Scientist: The target is a DinB-like domain-containing protein from Bacillales.

Target sequence: MSTKNEIILGYGEWINFAKNLNQYEETTWLTPLGQDKWTVKEVLGHLLLWDKYIHEEVTSPILQNKTLGLSEDTDIEEFNREAGRWALSKSKDEIVSELISSRRVVLEDLQMIPEEGFTNVYKDTNANPFVLKDFIIEMTRHDNHHKKQVEAVL

Starting minibinder: MIEELRKIVDKFEKEGYKVKRFYLDDPKTPVNARIKKNDNGLMVILSAVSDSDGLVYVRYGWPDENGEERMDAKDVPISEVEKFVKEVLSR

Modelled complex:
């Protein structure tokens, strides 16, 4: 299996985890993942809004032959806080729907990027180098990290 | 290991490196970081999860022998991360 296909398969496994999460009660969704940690709901909101960010600032620019939208000026802490607040304002059904749809958009983008695009060196708005395969591997590990946190409270 | 990585990142910042942090776990204790020493284009991105096998995922950029910009990735044991980051950023 090619590097591209392995990356897409691995990143797509998140959908199998996410698609049935609304079967759990709202009180489970509002359970903190540990002392002073996000709740299940906030973590899921964090992950889905990162997919939207990846689509807008990484994969869509690659498909358009544009500079990546990643920037050193991005306030990552505020972005994550906004994602958590957004998630708390939504129903669990809405979040599950958005988890699935946001991931599918990124996976569809990845399918359209040719094999060499996964190892090319792209540049962000600060001329920092970026390689897609290494980034998606990191994001898949990030998914697995949060999956384990969430599973511990389900 | 997340706490250990956070301390390593804090140490780089105290030593004058340019550090940008991200969250992997919660908004109060970011664990991913991009580290640069100066404006020469060299950088390292560290990523770890609390249940990793003592390994930090490191993405790092450097020029190859022809001066062309490259980026590689590898897993680095947490006990070796400080040395590896200094090695990369000292080129």
């Amino acid at each position: 299996m090619s590097t591209k296909n392995e990356i897409i398969l691995g990143y797509g496994e998140w959908i199998n985890f996410a698609k049935n999460l609304n079967q759990y009660e709202e009180t489970t969704w509002l359970t903190p993942l540990g002392q002073d940690k996000w709740t299940v709901k906030e973590v899921l909101g964090h992950l889905l809004l990162w997919d939207k960010y990846i689509h807008e600032e990484v994969t869509s620019p690659i498909l358009q032959n544009k500079t990546l939208g990643l920037s050193e000026d991005t306030d990552i802490e505020e972005f994550n806080r906004e994602a958590g607040r957004w998630a708390l304002s939504k129903s669990k059904d809405e979040i599950v729907s958005e988890l699935i749809s946001s991931r599918r958009v990124v996976l569809e983008d990845l399918q359209m990027i040719p094999e060499e695009g996964f190892t090319n060196v792209y540049k962000d708005t600060n001329a920092n180098p970026f390689v897609l395969k290494d980034f998606i591997i990191e994001m898949t590990r990030h998914d697995n990290h949060h999956k384990k946190q969430v599973e511990a409270v389900l | 290991m997340i706490e250990e990585l956070r301390k390593i990142v804090d140490k780089f910042e105290k030593e004058g490196y340019k550090v940008k942090r991200f969250y992997l776990d919660d908004p109060k204790t970011p664990v991913n970081a991009r580290i640069k020493k100066n404006d020469n284009g060299l950088m390292v991105i560290l990523s770890a999860v609390s249940d990793s096998d003592g390994l930090v995922y490191v993405r790092y950029g450097w020029p190859d022998e022809n001066g062309e910009e490259r980026m590689d990735a590898k897993d680095v044991p947490i006990s070796e991360v400080e040395k590896f980051v200094k090695e990369v950023l000292s080129r």

Every structure and effect here is predicted, and none is measured.

What does L24→K do in a loop of the binder?

Colleague: The leucine only brushes target H142 and H146. Computed binding goes down sharply, and the mutant has no reliable placement. A charged side chain may be unwelcome there. The starting design remains our template, the best design so far.

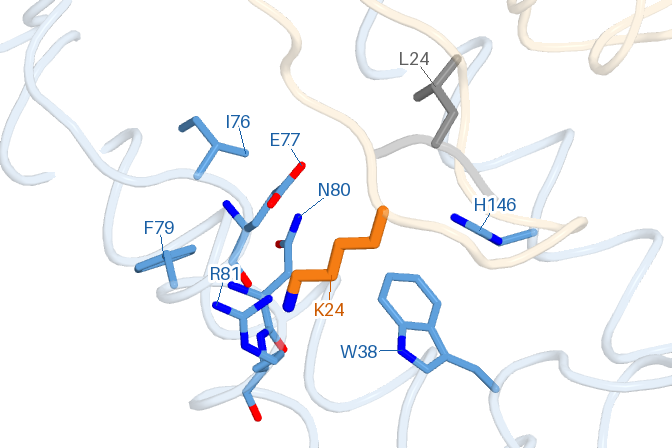
L24→K overlaid on the earlier pose near target E77, N80 and H146, with the old side chain gray, the new orange and target residues blue. Here and below, any dashes link polar atoms that lie close in one sampled model; some don't hold up in repeat predictions, and the text doesn't count them.

Scientist: What about D72→A in the binder's fifth strand?

Colleague: That aspartate grazes target D134. With alanine, computed binding drops steeply and no clear pose emerges. So faint a contact doesn't explain the loss.

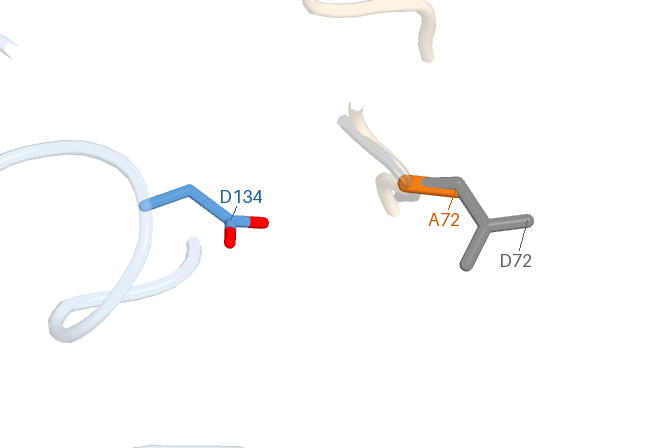
D72→A overlaid on the earlier pose beside target D134.

Scientist: And L24→P, at the leucine near the target's histidines?

Colleague: Computed binding goes far down, leaving the pose uncertain. Proline is uncharged, so leucine's shape or backbone freedom may matter too.

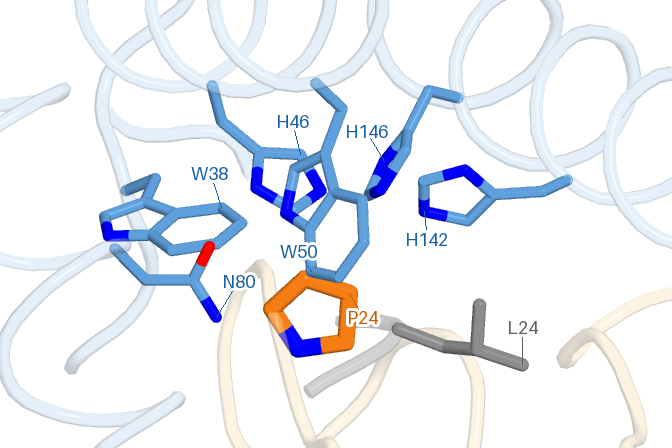
L24→P overlaid near target W50, H142 and H146.

Scientist: How does F22→S + D51→Q fare?

Colleague: F22, in the binder's first strand, rests against target I76, while loop residue D51 forms a salt bridge with target K148. Computed binding falls heavily, with no dependable pose. Losing either the hydrophobic contact or the charge pair could be responsible.

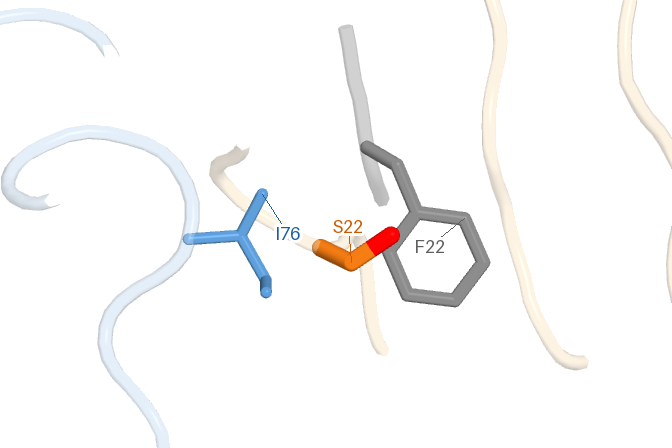
F22→S overlaid beside target I76.

Scientist: What happens with Y23→F + R70→I?

Colleague: Binder loop residue Y23 lies against target E77, and R70, in the fifth strand, just reaches target V121. Computed binding goes down a long way. The placement is unresolved, and neither change can be blamed individually.

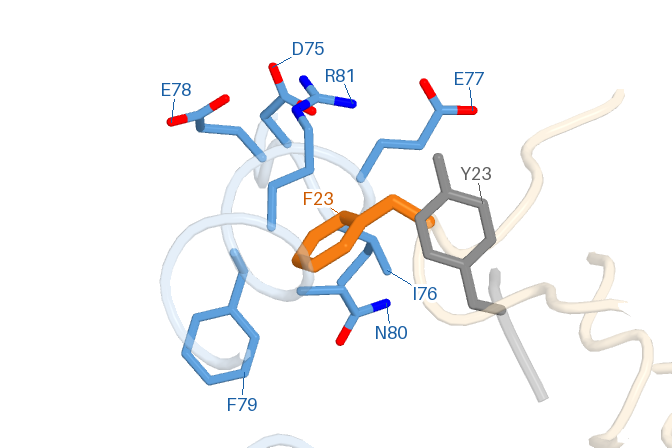
Y23→F overlaid near target I76, E77 and N80.

Scientist: And D75→Q?

Colleague: This fifth-strand aspartate pairs with target R141. The change brings a large fall in computed binding and no settled pose. Neutral glutamine probably cannot replace the attraction to arginine.

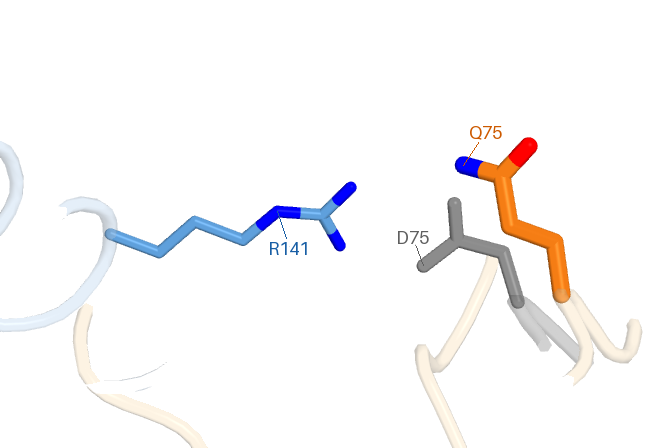
D75→Q overlaid beside target R141.

Scientist: What of R34→K + I45→H, in the binder's second and third strands?

Colleague: R34 leans on target E72 in a salt bridge, while I45 has no lasting target contact. Computed binding drops sharply, and the pose is doubtful. Lysine keeps the charge, so its shorter reach or the more polar histidine might be the cause.

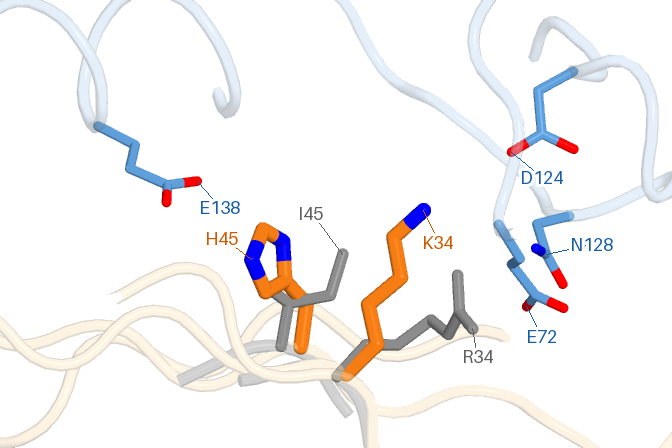
R34→K + I45→H with target E72, N128 and E138.

Scientist: How about D26→N?

Colleague: This loop aspartate sits against target K37, pairing with its charge. Computed binding goes far down, with no convincing placement. Removing the negative charge may cost that attraction or alter the loop.

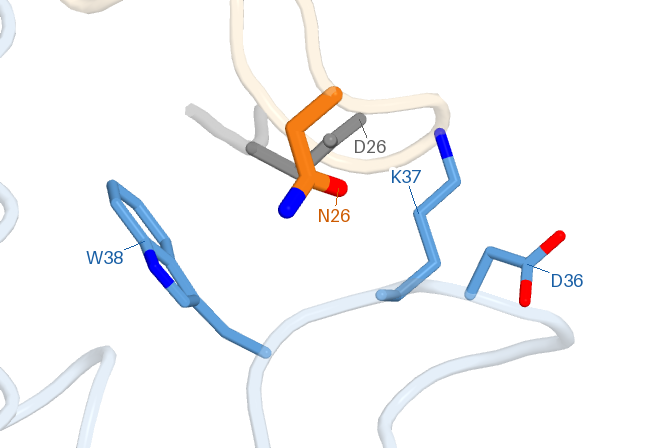
D26→N overlaid near target D36, K37 and W38.

Scientist: What does V49→Y do?

Colleague: The valine, in a binder loop, skims target R141 and H145. Computed binding goes up, and this mutant becomes the template. Tyrosine packs against target H142 and H145, and binder D51 gains a hydrogen bond to H145, though binder D26 lets go of target K37. The larger ring probably fills space that valine leaves empty.

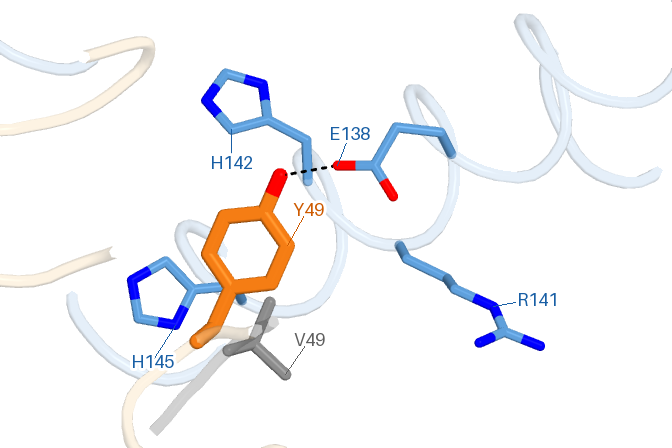
V49→Y with target R141, H142 and H145.

Scientist: And M71→Y, in the fifth strand?

Colleague: Methionine lies across target P129, F130 and V131. Here computed binding goes down. Tyrosine keeps P129 and V131 but trades F130 for D134. Binder Y57 loses its hydrogen bond to the target's D134 backbone, although binder D26 regains its salt bridge. A flexible chain seems to fit this patch better than a rigid ring.

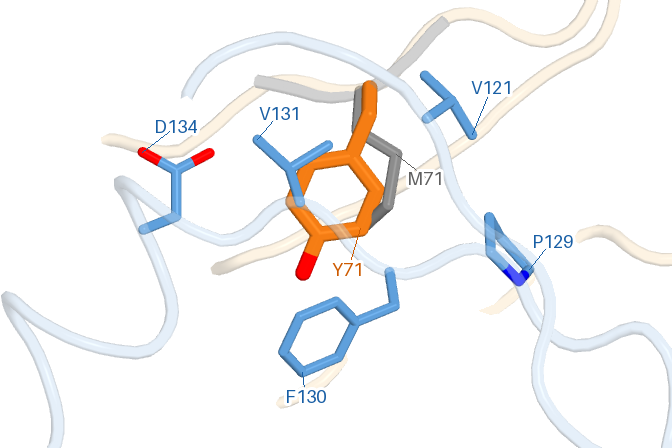
M71→Y with target P129, F130, V131 and D134.

Scientist: What does L24→K do on this template?

Colleague: The leucine now lightly touches target H46, N80 and H142. Computed binding falls steeply, without a trustworthy pose, again suggesting that lysine suits this spot poorly.

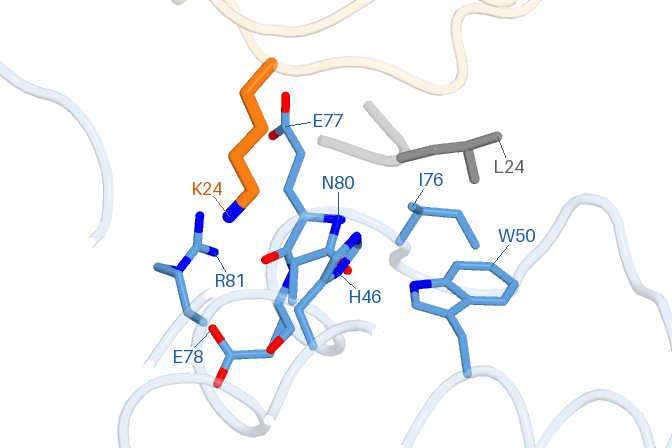
L24→K overlaid near target H46, W50 and N80.

Scientist: And L24→K + A73→S?

Colleague: Besides that leucine, this replaces a fifth-strand alanine resting on target D134. Computed binding goes down greatly. Serine keeps that contact and adds a hydrogen bond, and lysine lies against target E77. However, target E72 loses its packing with binder R34 and its salt bridge with binder K36. Lysine is the likelier culprit, given its effect alone.

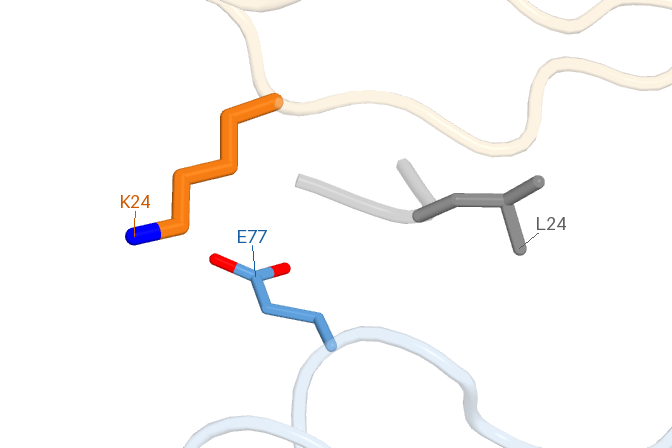
L24→K beside target E77, with the old binder overlaid on the new pose.

Scientist: What about L24→K + L42→P?

Colleague: L42 is another binder loop leucine, with no regular target partner. Computed binding goes down. Neither new residue holds a target contact, and the binder shifts, breaking its D51 hydrogen bond to target H145 and its E69 salt bridge to target K123. Those losses may account for the decline.

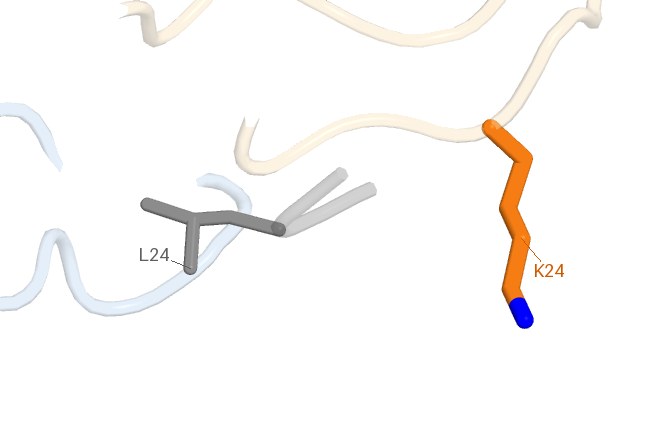
L24→K, with the old binder overlaid on the new pose and no target residue close enough to draw.

Scientist: How does E69→L fare?

Colleague: That fifth-strand glutamate pairs with target K123 and touches P129. Computed binding rises, making this the template. Leucine packs against both, while binder K20 and D26 gain packing with target E72 and K37, respectively. The proline ring and lysine's hydrocarbon stem plausibly favor a nonpolar neighbor.

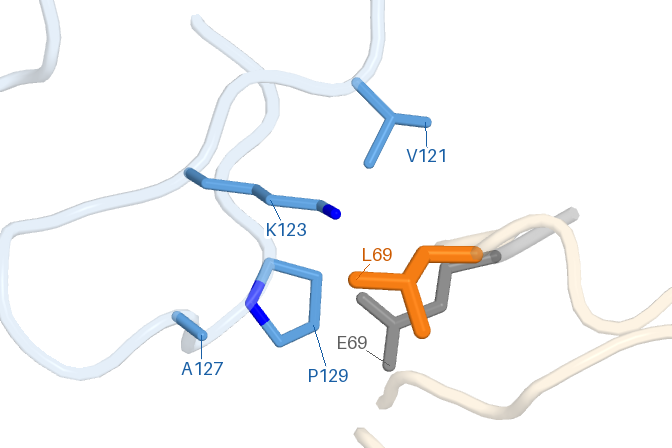
E69→L with target K123 and P129.

Scientist: And L24→K + K86→E?

Colleague: Binder L24 now rests on target H142, while K86, in the second helix, has no stable target contact. Computed binding plunges. The binder adopts another pose, with neither new residue steadily engaged. Losing the leucine is again the likely cause.

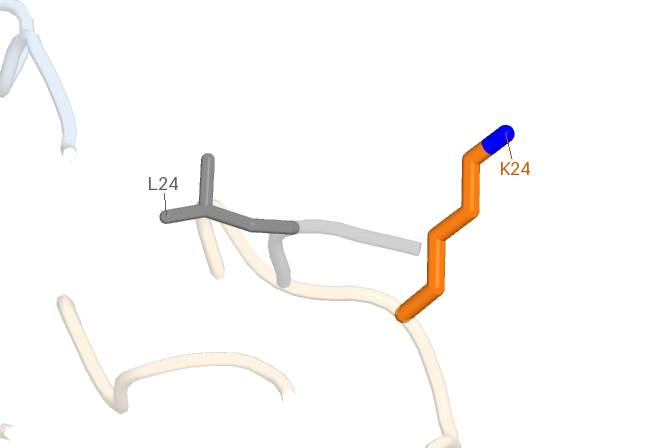
L24→K, with the old binder overlaid on the new pose and no target residue nearby.

Scientist: What about L69→Q, at the leucine against target K123 and P129?

Colleague: Computed binding goes down sharply. The binder sits differently, with glutamine against target E26. Glutamine offers neither leucine's hydrophobic surface nor glutamate's charge, which may explain the move.

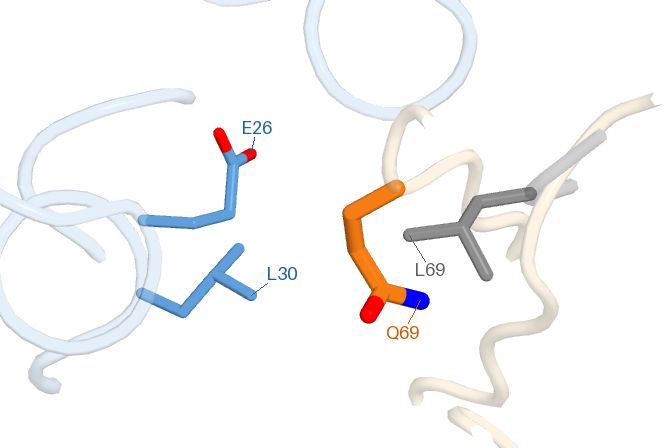
L69→Q near target E26 and L30, with the old binder overlaid on the new pose.

Scientist: And G41→I?

Colleague: This loop glycine grazes target P129. Computed binding is about level, so the template keeps glycine. Isoleucine only brushes target A127 and P129. Binder P30 and M43 gain packing with target H145 and N128, respectively, while binder K20 loses its packing with target E72, perhaps balancing out.

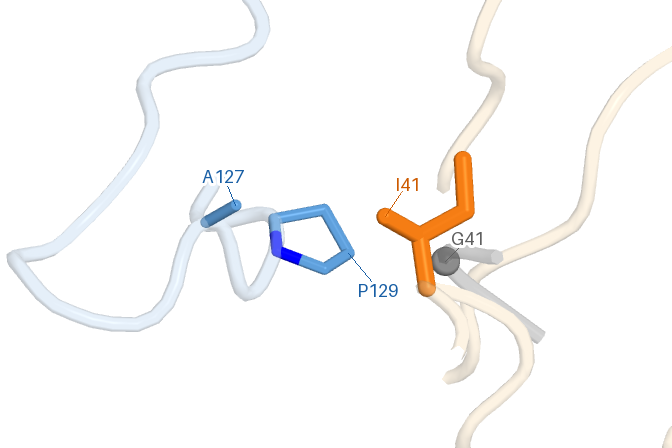
G41→I with target A127 and P129.

Scientist: What does E15→K + Y23→P do?

Colleague: E15, in the binder's first helix, has no persistent target contact, and Y23 now only skims target I76, E77 and N80. Computed binding goes up, and both changes are kept. Proline nestles against I76, and its backbone hydrogen-bonds to N80, while the lysine stays unengaged. Proline may usefully stiffen the loop, but its contribution isn't isolated.

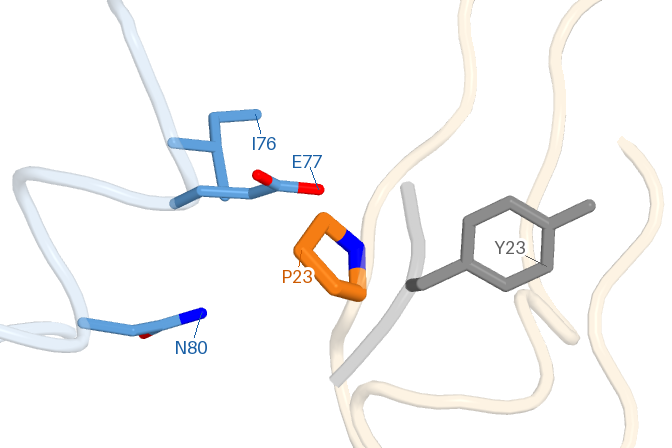
Y23→P with target I76, E77 and N80.

Scientist: Which design is best overall?

Colleague: The one carrying E15→K + Y23→P + V49→Y + E69→L. Its computed binding is far above the start's, and its interface is confidently predicted.

Its sequence: MIEELRKIVDKFEKKGYKVKRFPLDDPKTPVNARIKKNDNGLMVILSAYSDSDGLVYVRYGWPDENGELRMDAKDVPISEVEKFVKEVLSR

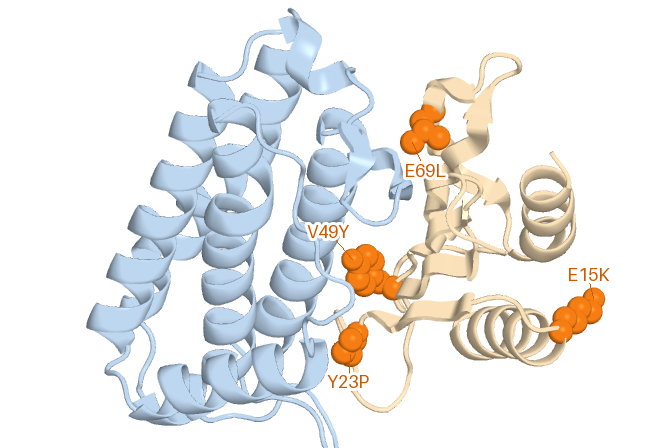
The final complex, with the target pale blue, the binder pale orange and changed side chains as orange spheres.

Scientist: What does this target want from a binder?

Colleague: The predictions favor nonpolar packing around target P129, supplied by binder M43, L69 and a flexible M71. At the target's histidines, they favor an aromatic Y49 against H142 and H145, and leucine at binder position 24, which ends up against target W50 and H142, its backbone hydrogen-bonded to H142 and H146. Next to it, P23 fits against target I76.

In the binder's sheet, S47, Y57, R59 and A73 cover the target helix from D134 to R141, though none is varied alone. Complementary charges complete the modelled interface: binder R34 and K36 pair with target E72, and binder D26, D51 and D75 with target K37, K148 and R141, respectively.

On the binder, the predictions disfavor lysine or proline at 24, glutamine at 69, tyrosine at 71, and neutralizing D26, D72 or D75. Even a residue with only a faint contact can be costly to replace.